Target, small ribosomal subunit protein uS4 from the Parcubacteria group: MKIGPKYKIARRLKAPIFEKTQTQKYSLREERKNKKRSFNKPKTDFGTQLNEKQKARMFYCVTEKQFAKYVNQALSKKTSSPTINLLKSLEHRLDNVVWRAGILPTHLAARQAVAHGHFLVNGKKVYVPSFSVKGGDKITVRQGSQGSKMFSELENKIIETKSPDWISWDTKTKELSVKDSSFIEKSDLLFDLGQVIEYYQR

Starting binder, a nanobody: QVQLQESGGGLVQAGGSLRLSCAASGSTFSDNVMGWYRQAPGKEREFVAAITSVDITHYADSVKGRFTISRDNAKNTVYLQMNSLKPEDTAVYYCAVLDEDGDEWYYWGQGTQVTVSS

Co-folded model of the target and the binder:
Amino acid sequence: MKIGPKYKIARRLKAPIFEKTQTQKYSLREERKNKKRSFNKPKTDFGTQLNEKQKARMFYCVTEKQFAKYVNQALSKKTSSPTINLLKSLEHRLDNVVWRAGILPTHLAARQAVAHGHFLVNGKKVYVPSFSVKGGDKITVRQGSQGSKMFSELENKIIETKSPDWISWDTKTKELSVKDSSFIEKSDLLFDLGQVIEYYQR
Amino acid sequence: QVQLQESGGGLVQAGGSLRLSCAASGSTFSDNVMGWYRQAPGKEREFVAAITSVDITHYADSVKGRFTISRDNAKNTVYLQMNSLKPEDTAVYYCAVLDEDGDEWYYWGQGTQVTVSS
């Protein structure tokens, strides 16, 4: 997936959805700009829902086709709310897991690293960035890749990253371990999943 | 670049019907959201209707139940069926393509005039 100018897109959506827009410098600059201009909100439910969907989709760097597929799957499950089901599908992507662990600095880099075969899941090489990681899965960097600059200081990067509780690093085995996530907090999301679901329901 | 050509505008009496068409070229039509917006003199452009790549439809409250958006992917064409027209519907109607994967979301047609007389 190719993404255009990231600062322009983040400004249009009024959300810091890319890693380079999550710096203190960018945040301070945007804070000053927002104080000096009239705040313009989308005037329609469609415009609001479109913006929230674009925020979520671009945050995870997922194509519209795949994103819509996740939403349809989330709506078809009757055991949990659609918003939780959607969030789990997005968060359990292999590319997102390795990004959240701090192994790669951006979602795009994580996606490319998975596609190039740098990761094993339970000892098997996985080339699919959208591979759905499950509780109990063990993720490792392929031994032939560990000497590359991409994975330099791997353990330091992982330890310094504030990962969610359902991802942990085992220093003895050199493995990421993934737990079953029973609930993911929505309070830190840059996007409203309720509005996202509504975009696809009407 | 996407090129859009609207047609089907005109003069109609209140209570009447019109069908607008918008032919798109230069993009993958079936992968895009297609929409209609309108602008009356002295007013801001406002949303009318949209249809997603998976045929989910959205309508402004002012047109729900009277207007129907549809698409024909084989003809790269989106339609707006406008029934029970009111003088308040008088505007220039613009077709829009929303390229959800691109960095420019909105591509606009030239517009077609719809005039509803009392």

The site is largely helical, with an oily patch around target Phe46, Leu50, Tyr199 and Tyr200 and positive charges at Lys8, Arg12, Lys53 and Arg57. The binder approaches mainly with two loops, CDR2 and CDR3. Residues are numbered sequentially along each chain, not by an antibody scheme. All structures and binding effects here are computed, not measured. Every mutation is in the binder, and each variant is built on and compared with the baseline, the best design so far.

## Variant 1

Is it true that methionine in place of Glu100, proline in place of Trp105 and phenylalanine in place of Tyr106 leave binding unaffected?

Result: No, predicted binding drops sharply, and no reliable complex emerges. In the baseline, Glu100 forms a salt bridge with target Lys53, while Trp105 lies against target Arg12, Leu13, Leu50 and Gln54. Losing both the charge and the broad ring probably matters more than changing Tyr106, which only grazes the target.

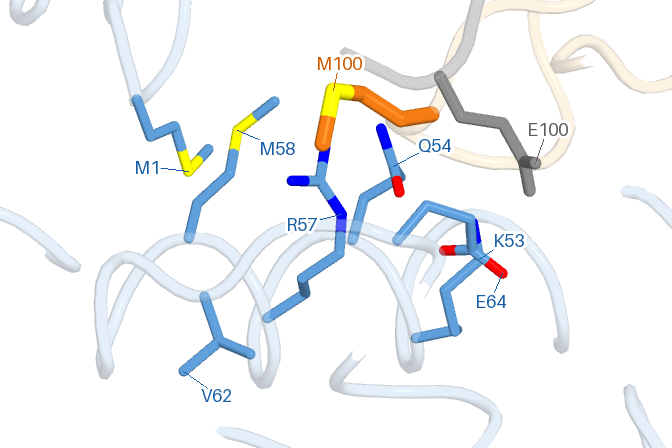
Methionine in place of Glu100, overlaid on the baseline pose near target Lys53, Gln54 and Arg57, with the old side chain gray, the new one orange and the target blue. Here and below, any dashes link polar atoms that lie close in one sampled model; some don't hold up in repeat predictions, and the text doesn't count them.

## Variant 2

Where does a variant with glutamate in place of Ala50, arginine in place of Glu100 and aspartate in place of Tyr106 land relative to the baseline?

Result: Far below it in the prediction, with no dependable pose. Binder Ala50 rests on target Phe46, an unwelcoming neighbor for a charge. Arginine at 100 would also face target Lys53 and Arg57, plausibly turning attraction into repulsion.

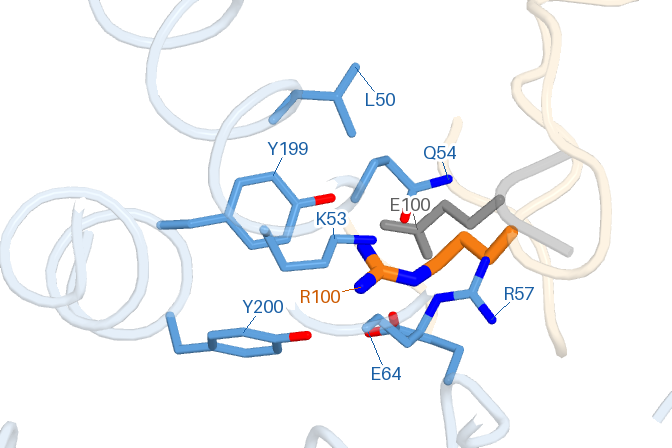
Arginine in place of Glu100, overlaid on the baseline pose near target Lys53, Arg57 and Glu64.

## Variant 3

In what direction, if any, do leucine in place of Ala50, threonine in place of Ile56 and valine in place of Asp103 move binding?

Result: Steeply downward, by prediction, leaving the pose uncertain. Leucine may crowd target Phe46, and threonine offers target Tyr200 less oily surface than isoleucine. Asp103, which touches target Pro5 and hydrogen-bonds to Arg12 through its backbone, changes too, so no single cause stands out.

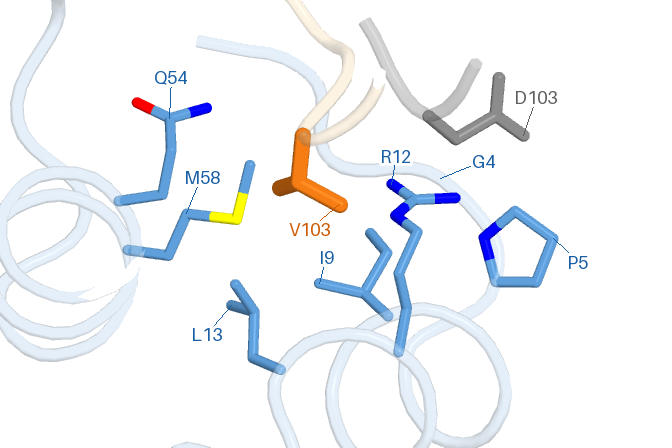
Valine in place of Asp103, overlaid on the baseline pose near target Pro5, Arg12 and Leu13.

## Variant 4

If I introduce leucine in place of Thr52, tryptophan in place of Ile56 and glutamine in place of Asp103, does binding go down?

Result: Yes, predicted binding falls a long way, and the binder cannot be placed with confidence. Thr52 and Ile56 sit against target Tyr199 and Tyr200, respectively. Enlarging both may overfill that space, though glutamine could contribute.

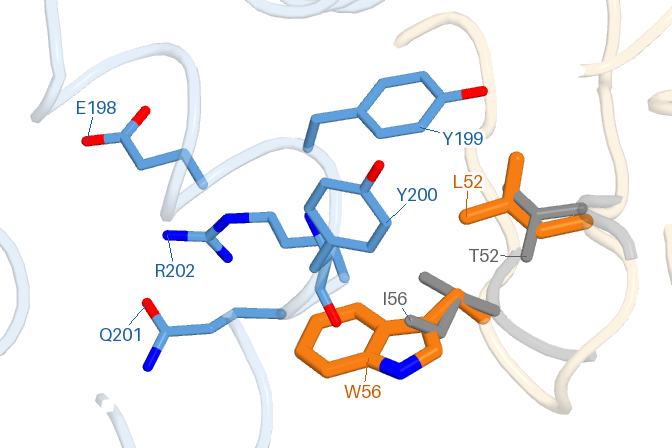
Tryptophan in place of Ile56 and leucine in place of Thr52, overlaid on the baseline pose near target Tyr199 and Tyr200.

## Variant 5

Claim: leucine in place of Ile56, phenylalanine in place of His58 and glycine in place of Leu98 make a better binder. Agree or disagree?

Result: Disagree; it is predicted to bind far worse, without a settled pose. Glycine removes the side chain touching target Leu50 and may loosen CDR3. Phenylalanine keeps a ring but cannot make the hydrogen bond from His58 to the backbone of target Tyr199. These effects cannot be separated here.

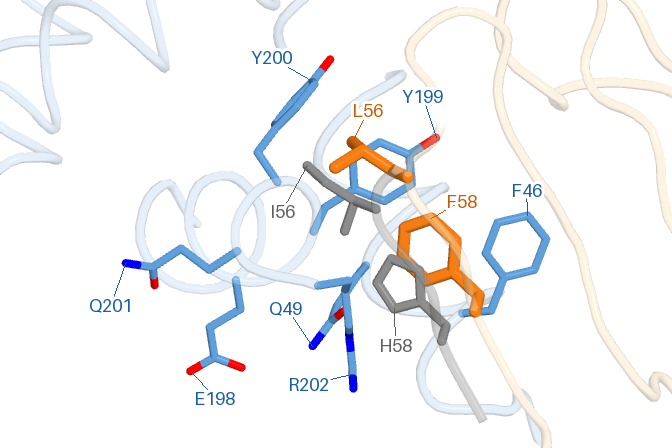
Phenylalanine in place of His58 and leucine in place of Ile56, near target Phe46, Tyr199 and Tyr200.

## Variant 6

Is it true that leucine in place of Val54 leaves binding unaffected?

Result: No, predicted binding rises. Val54, in CDR2, has no lasting contact, whereas the longer leucine reaches target Tyr200. Binder Glu104 also gains a salt bridge with target Arg12. The extra reach probably helps, and this variant becomes the baseline.

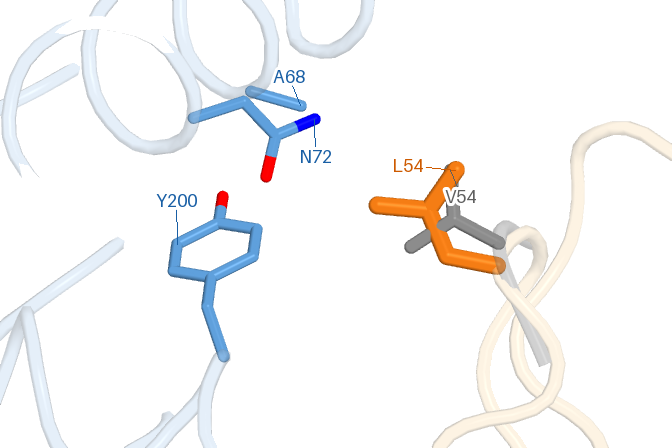
Leucine in place of Val54, near target Ala68, Asn72 and Tyr200.

## Variant 7

Where does a variant with isoleucine in place of Val33, leucine in place of Ile56 and valine in place of Asp103 land?

Result: Above the baseline in predicted binding, so all three mutations carry forward. Val103 trades contact with target Pro5 for Ile9, Arg12, Leu13 and Met58, a mostly oily group that should suit valine. Leu56 adds target Tyr199 to Tyr200 and Arg202, while Ile33, in CDR1, only brushes the surface. Binder Leu54 shifts from target Tyr200 to Glu64, and binder Thr52 and Glu100 lose their hold on target Tyr199.

Val103 and Leu56 appear in variants 3 and 5, so those setbacks may stem from the accompanying mutations.

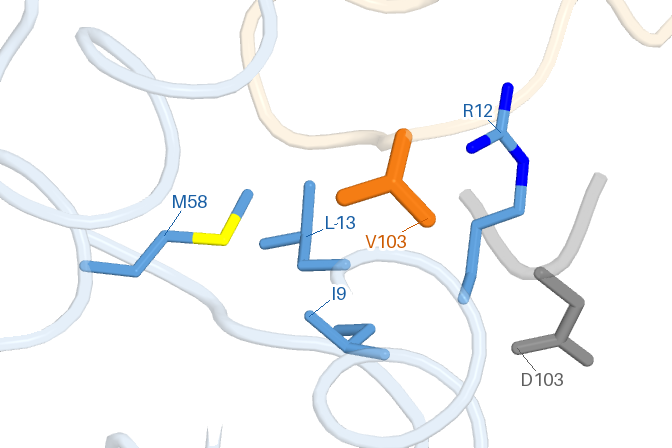
Valine in place of Asp103, with the old binder overlaid on the new pose, near target Ile9, Arg12, Leu13 and Met58.

## Variant 8

Which way, if any, do methionine in place of Ile33, isoleucine in place of Leu54 and proline in place of Leu56 move binding?

Result: Far downward in the prediction, with no convincing complex. All three replacements are nonpolar, so shape is the likelier problem. Proline in particular constrains the backbone and lacks leucine's reach across target Tyr199, Tyr200 and Arg202.

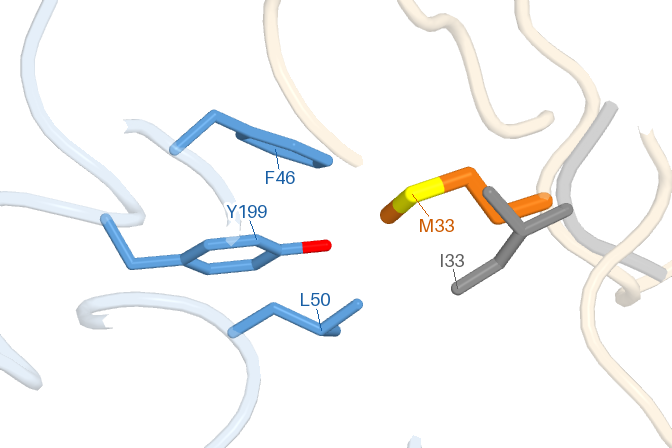
Methionine in place of Ile33, near target Phe46, Leu50 and Tyr199.

## Variant 9

If I introduce methionine in place of Leu56, asparagine in place of Asp101 and tyrosine in place of Trp105, does binding go down?

Result: No, predicted binding holds about steady, and the baseline stays. Met56 keeps both target tyrosines but not Arg202. Asn101 replaces the salt bridge to target Arg57 with a hydrogen bond, and the ring at 105 moves from target Phe46 to Arg12. Each replacement retains some of the original chemistry, which may explain the tolerance.

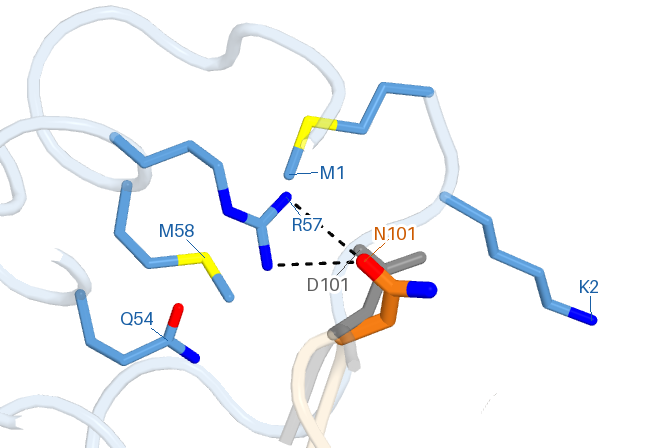
Asparagine in place of Asp101, near target Gln54, Arg57 and Met58.

## Variant 10

Claim: tryptophan in place of Ile33, tyrosine in place of Ser53 and phenylalanine in place of Val103 improve binding. Agree or disagree?

Result: Disagree; predicted binding is much worse, and no trustworthy pose remains. Val103 already nestles against target Ile9, Arg12, Leu13 and Met58, while Ile33 and Ser53 skim the surface. Three large rings may need more room than there is.

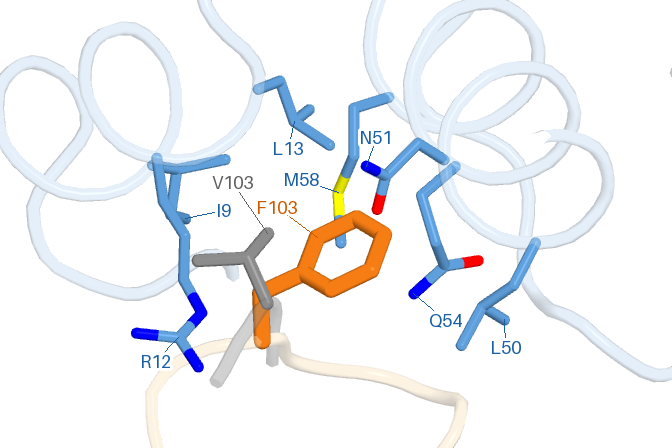
Phenylalanine in place of Val103, near target Ile9, Leu13 and Met58.

## Variant 11

Is it true that glutamate in place of Asp99 leaves binding unaffected?

Result: Yes, it is essentially unaffected in the prediction. Asp99 only grazes target Gln54, and glutamate keeps the charge without finding a steady partner. The baseline is retained.

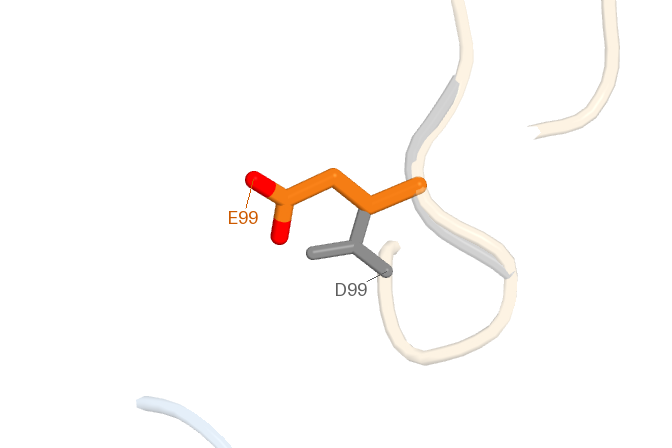
Glutamate in place of Asp99, with no target residue close enough to draw.

## Variant 12

Where do proline in place of Thr52, glutamate in place of Leu56 and glutamine in place of Asp101 put the variant relative to the baseline?

Result: Far below it in computed binding, with the pose unresolved. Glutamate brings a charge to target Tyr199 and Tyr200, and proline may distort CDR2. Glutamine gives up the salt bridge to target Arg57, but so does asparagine in variant 9, making that loss an unlikely sole cause.

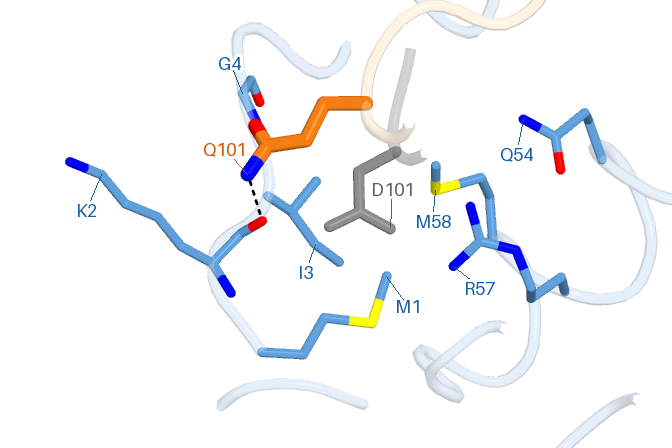
Glutamine in place of Asp101, near target Gln54, Arg57 and Met58.

## Variant 13

In what direction, if any, do threonine in place of Leu54, proline in place of Leu56 and isoleucine in place of Val103 move binding?

Result: Sharply downward, as modelled. Thr54 gains a hydrogen bond to target Glu64, but Pro56 keeps only target Tyr200, losing Tyr199 and Arg202, and Ile103 loses target Met58. Proline at 56, shared with variant 8, is a reasonable suspect.

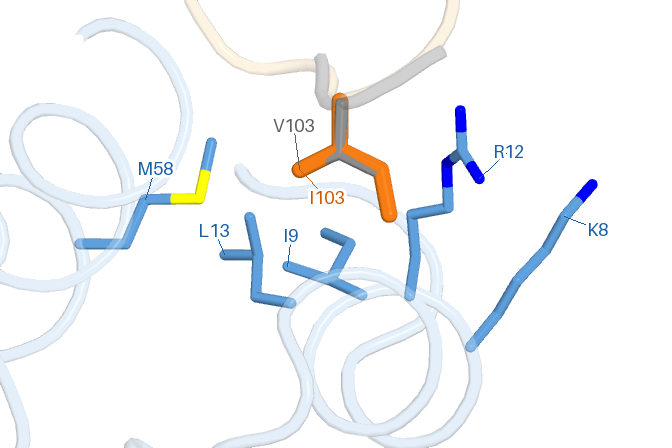
Isoleucine in place of Val103, near target Ile9, Arg12, Leu13 and Met58.

## Variant 14

If I introduce valine in place of Thr57, does binding go down?

Result: No, the prediction is about level, and the baseline stands. The two side chains are similar in shape, and each only brushes target Arg202, so the hydroxyl seems to contribute little.

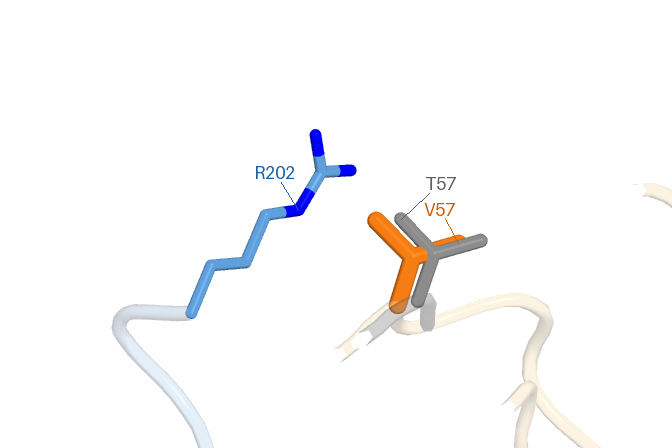
Valine in place of Thr57, near target Arg202.

## Variant 15

Claim: phenylalanine in place of His58, isoleucine in place of Leu98 and glutamate in place of Asp99 make a better binder. Agree or disagree?

Result: Agree, it is predicted to bind better and becomes the baseline. Phe58 keeps target Phe46 and Tyr199 and adds Arg202. Ile98 adds target Phe46 to Leu50, and binder Ile33 now presses on both, although binder Val103 slips from target Arg12 and Leu13 toward Pro5. Glu99 has no steady contact and is neutral alone, so fuller coverage of the oily patch is the likely gain. This also points to glycine as the trouble in variant 5.

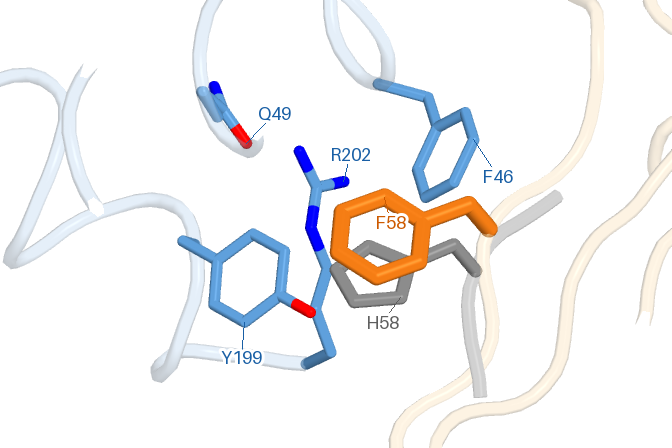
Phenylalanine in place of His58, near target Phe46, Tyr199 and Arg202.

## Variant 16

Is it true that valine in place of Phe58, threonine in place of Val103 and arginine in place of Tyr106 leave binding unaffected?

Result: No, predicted binding drops, and the pose shifts. Val58 and binder Leu56 lose target Tyr199, while binder Phe47 and Ala50 leave target Phe46. Thr103 finds a hydrogen bond to target Lys41, apparently too little compensation. Position 106 has no steady contact before or after.

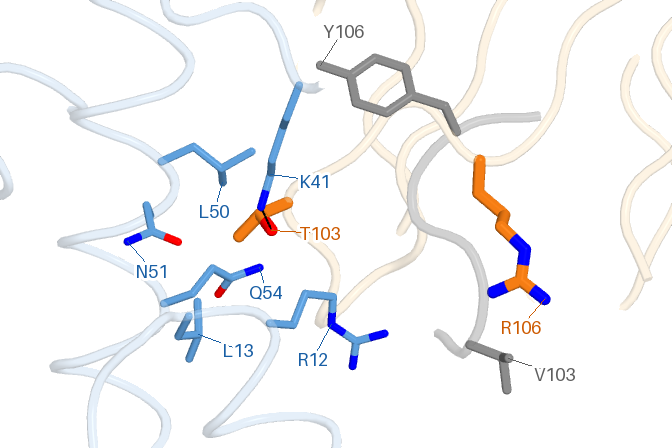
Threonine in place of Val103 and arginine in place of Tyr106, with the old binder overlaid on the new pose, near target Lys41, Asn51 and Gln54.

## Variant 17

Where does a variant with methionine in place of Leu54, proline in place of Phe58 and threonine in place of Tyr106 land?

Result: Far below the baseline in predicted binding. Met54 settles against target Glu64 and Ala68, and Thr106 finds no partner. Pro58 loses target Tyr199, and binder Ile98 comes away from target Phe46 and Leu50, suggesting that the oily core has loosened.

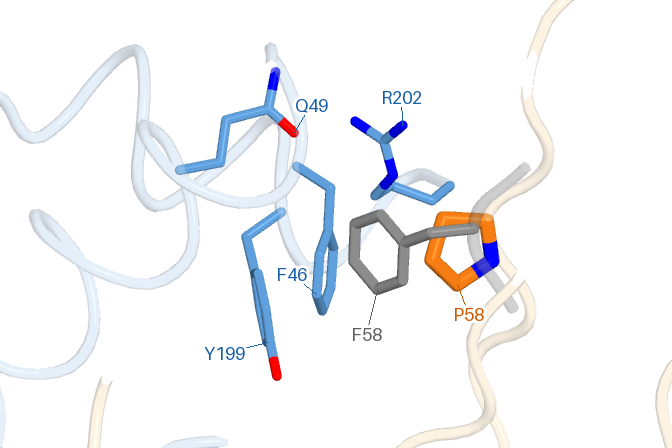
Proline in place of Phe58, near target Phe46, Tyr199 and Arg202.

## Variant 18

Which way, if any, does leucine in place of Phe58 move binding?

Result: Downward, according to the prediction. Leucine touches the same target residues, Phe46, Tyr199 and Arg202, yet binder Ile33 loses target Phe46, and binder Leu56 loses target Tyr199 and Arg202. New contacts with target Lys41, Pro42 and Lys65 do not make up the difference. A flat ring seems to fit here better and support its neighbors.

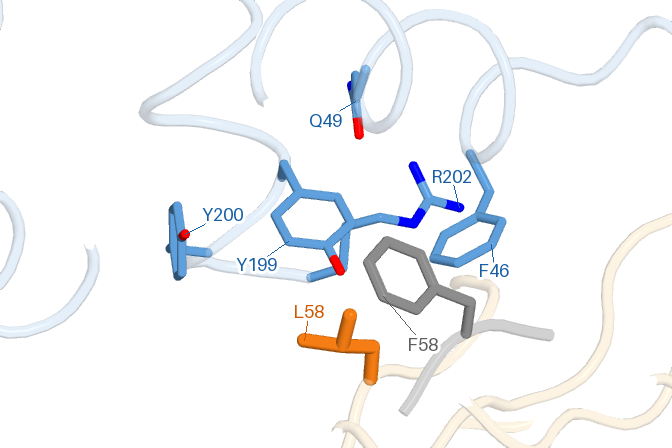
Leucine in place of Phe58, near target Phe46, Tyr199 and Arg202.

## What this target wants

The best design is variant 15, with a confidently modelled interface and predicted binding far above the start. It carries the mutations to Ile33, Leu54, Leu56, Phe58, Ile98, Glu99 and Val103.

Final sequence: QVQLQESGGGLVQAGGSLRLSCAASGSTFSDNIMGWYRQAPGKEREFVAAITSLDLTFYADSVKGRFTISRDNAKNTVYLQMNSLKPEDTAVYYCAVIEEDGVEWYYWGQGTQVTVSS

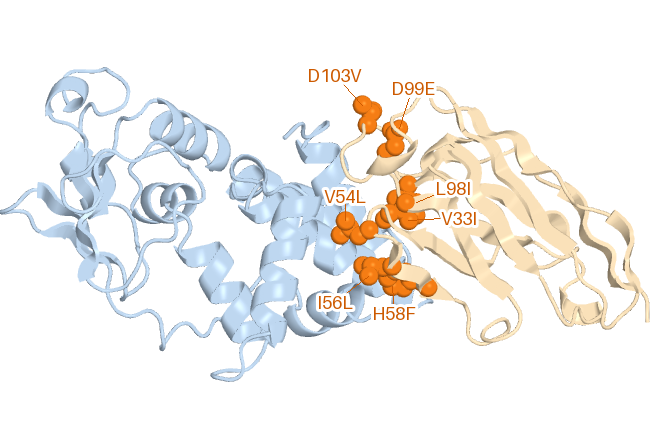
The final complex, with the target pale blue, the binder pale orange and side chains that differ from the start as orange spheres.

The predictions favor close nonpolar packing around target Phe46, Leu50 and Tyr199. Binder Ile33, Phe47, Ala50 and Ile98 cover this patch, with an aromatic ring at 58 and leucine or methionine at 56 extending toward target Tyr200. Leucine is preferred over valine at binder position 54, and the best designs have a small oily side chain at 103.

Around that core, binder Glu100, Asp101 and Glu104 pair with target Lys53, Arg57 and Lys8, respectively, and binder Trp105 covers target Arg12, Leu13 and Gln54. Asparagine at 101 and tyrosine at 105 appear tolerable, as do conservative changes at 57 and 99.

The predictions argue against losing the ring at binder position 58. Less certainly, since these mutations come only in combinations, they disfavor prolines in the binding loops, glycine at 98, charges against the oily patch, loss of the acid at 100 and bulky rings where smaller side chains already fit.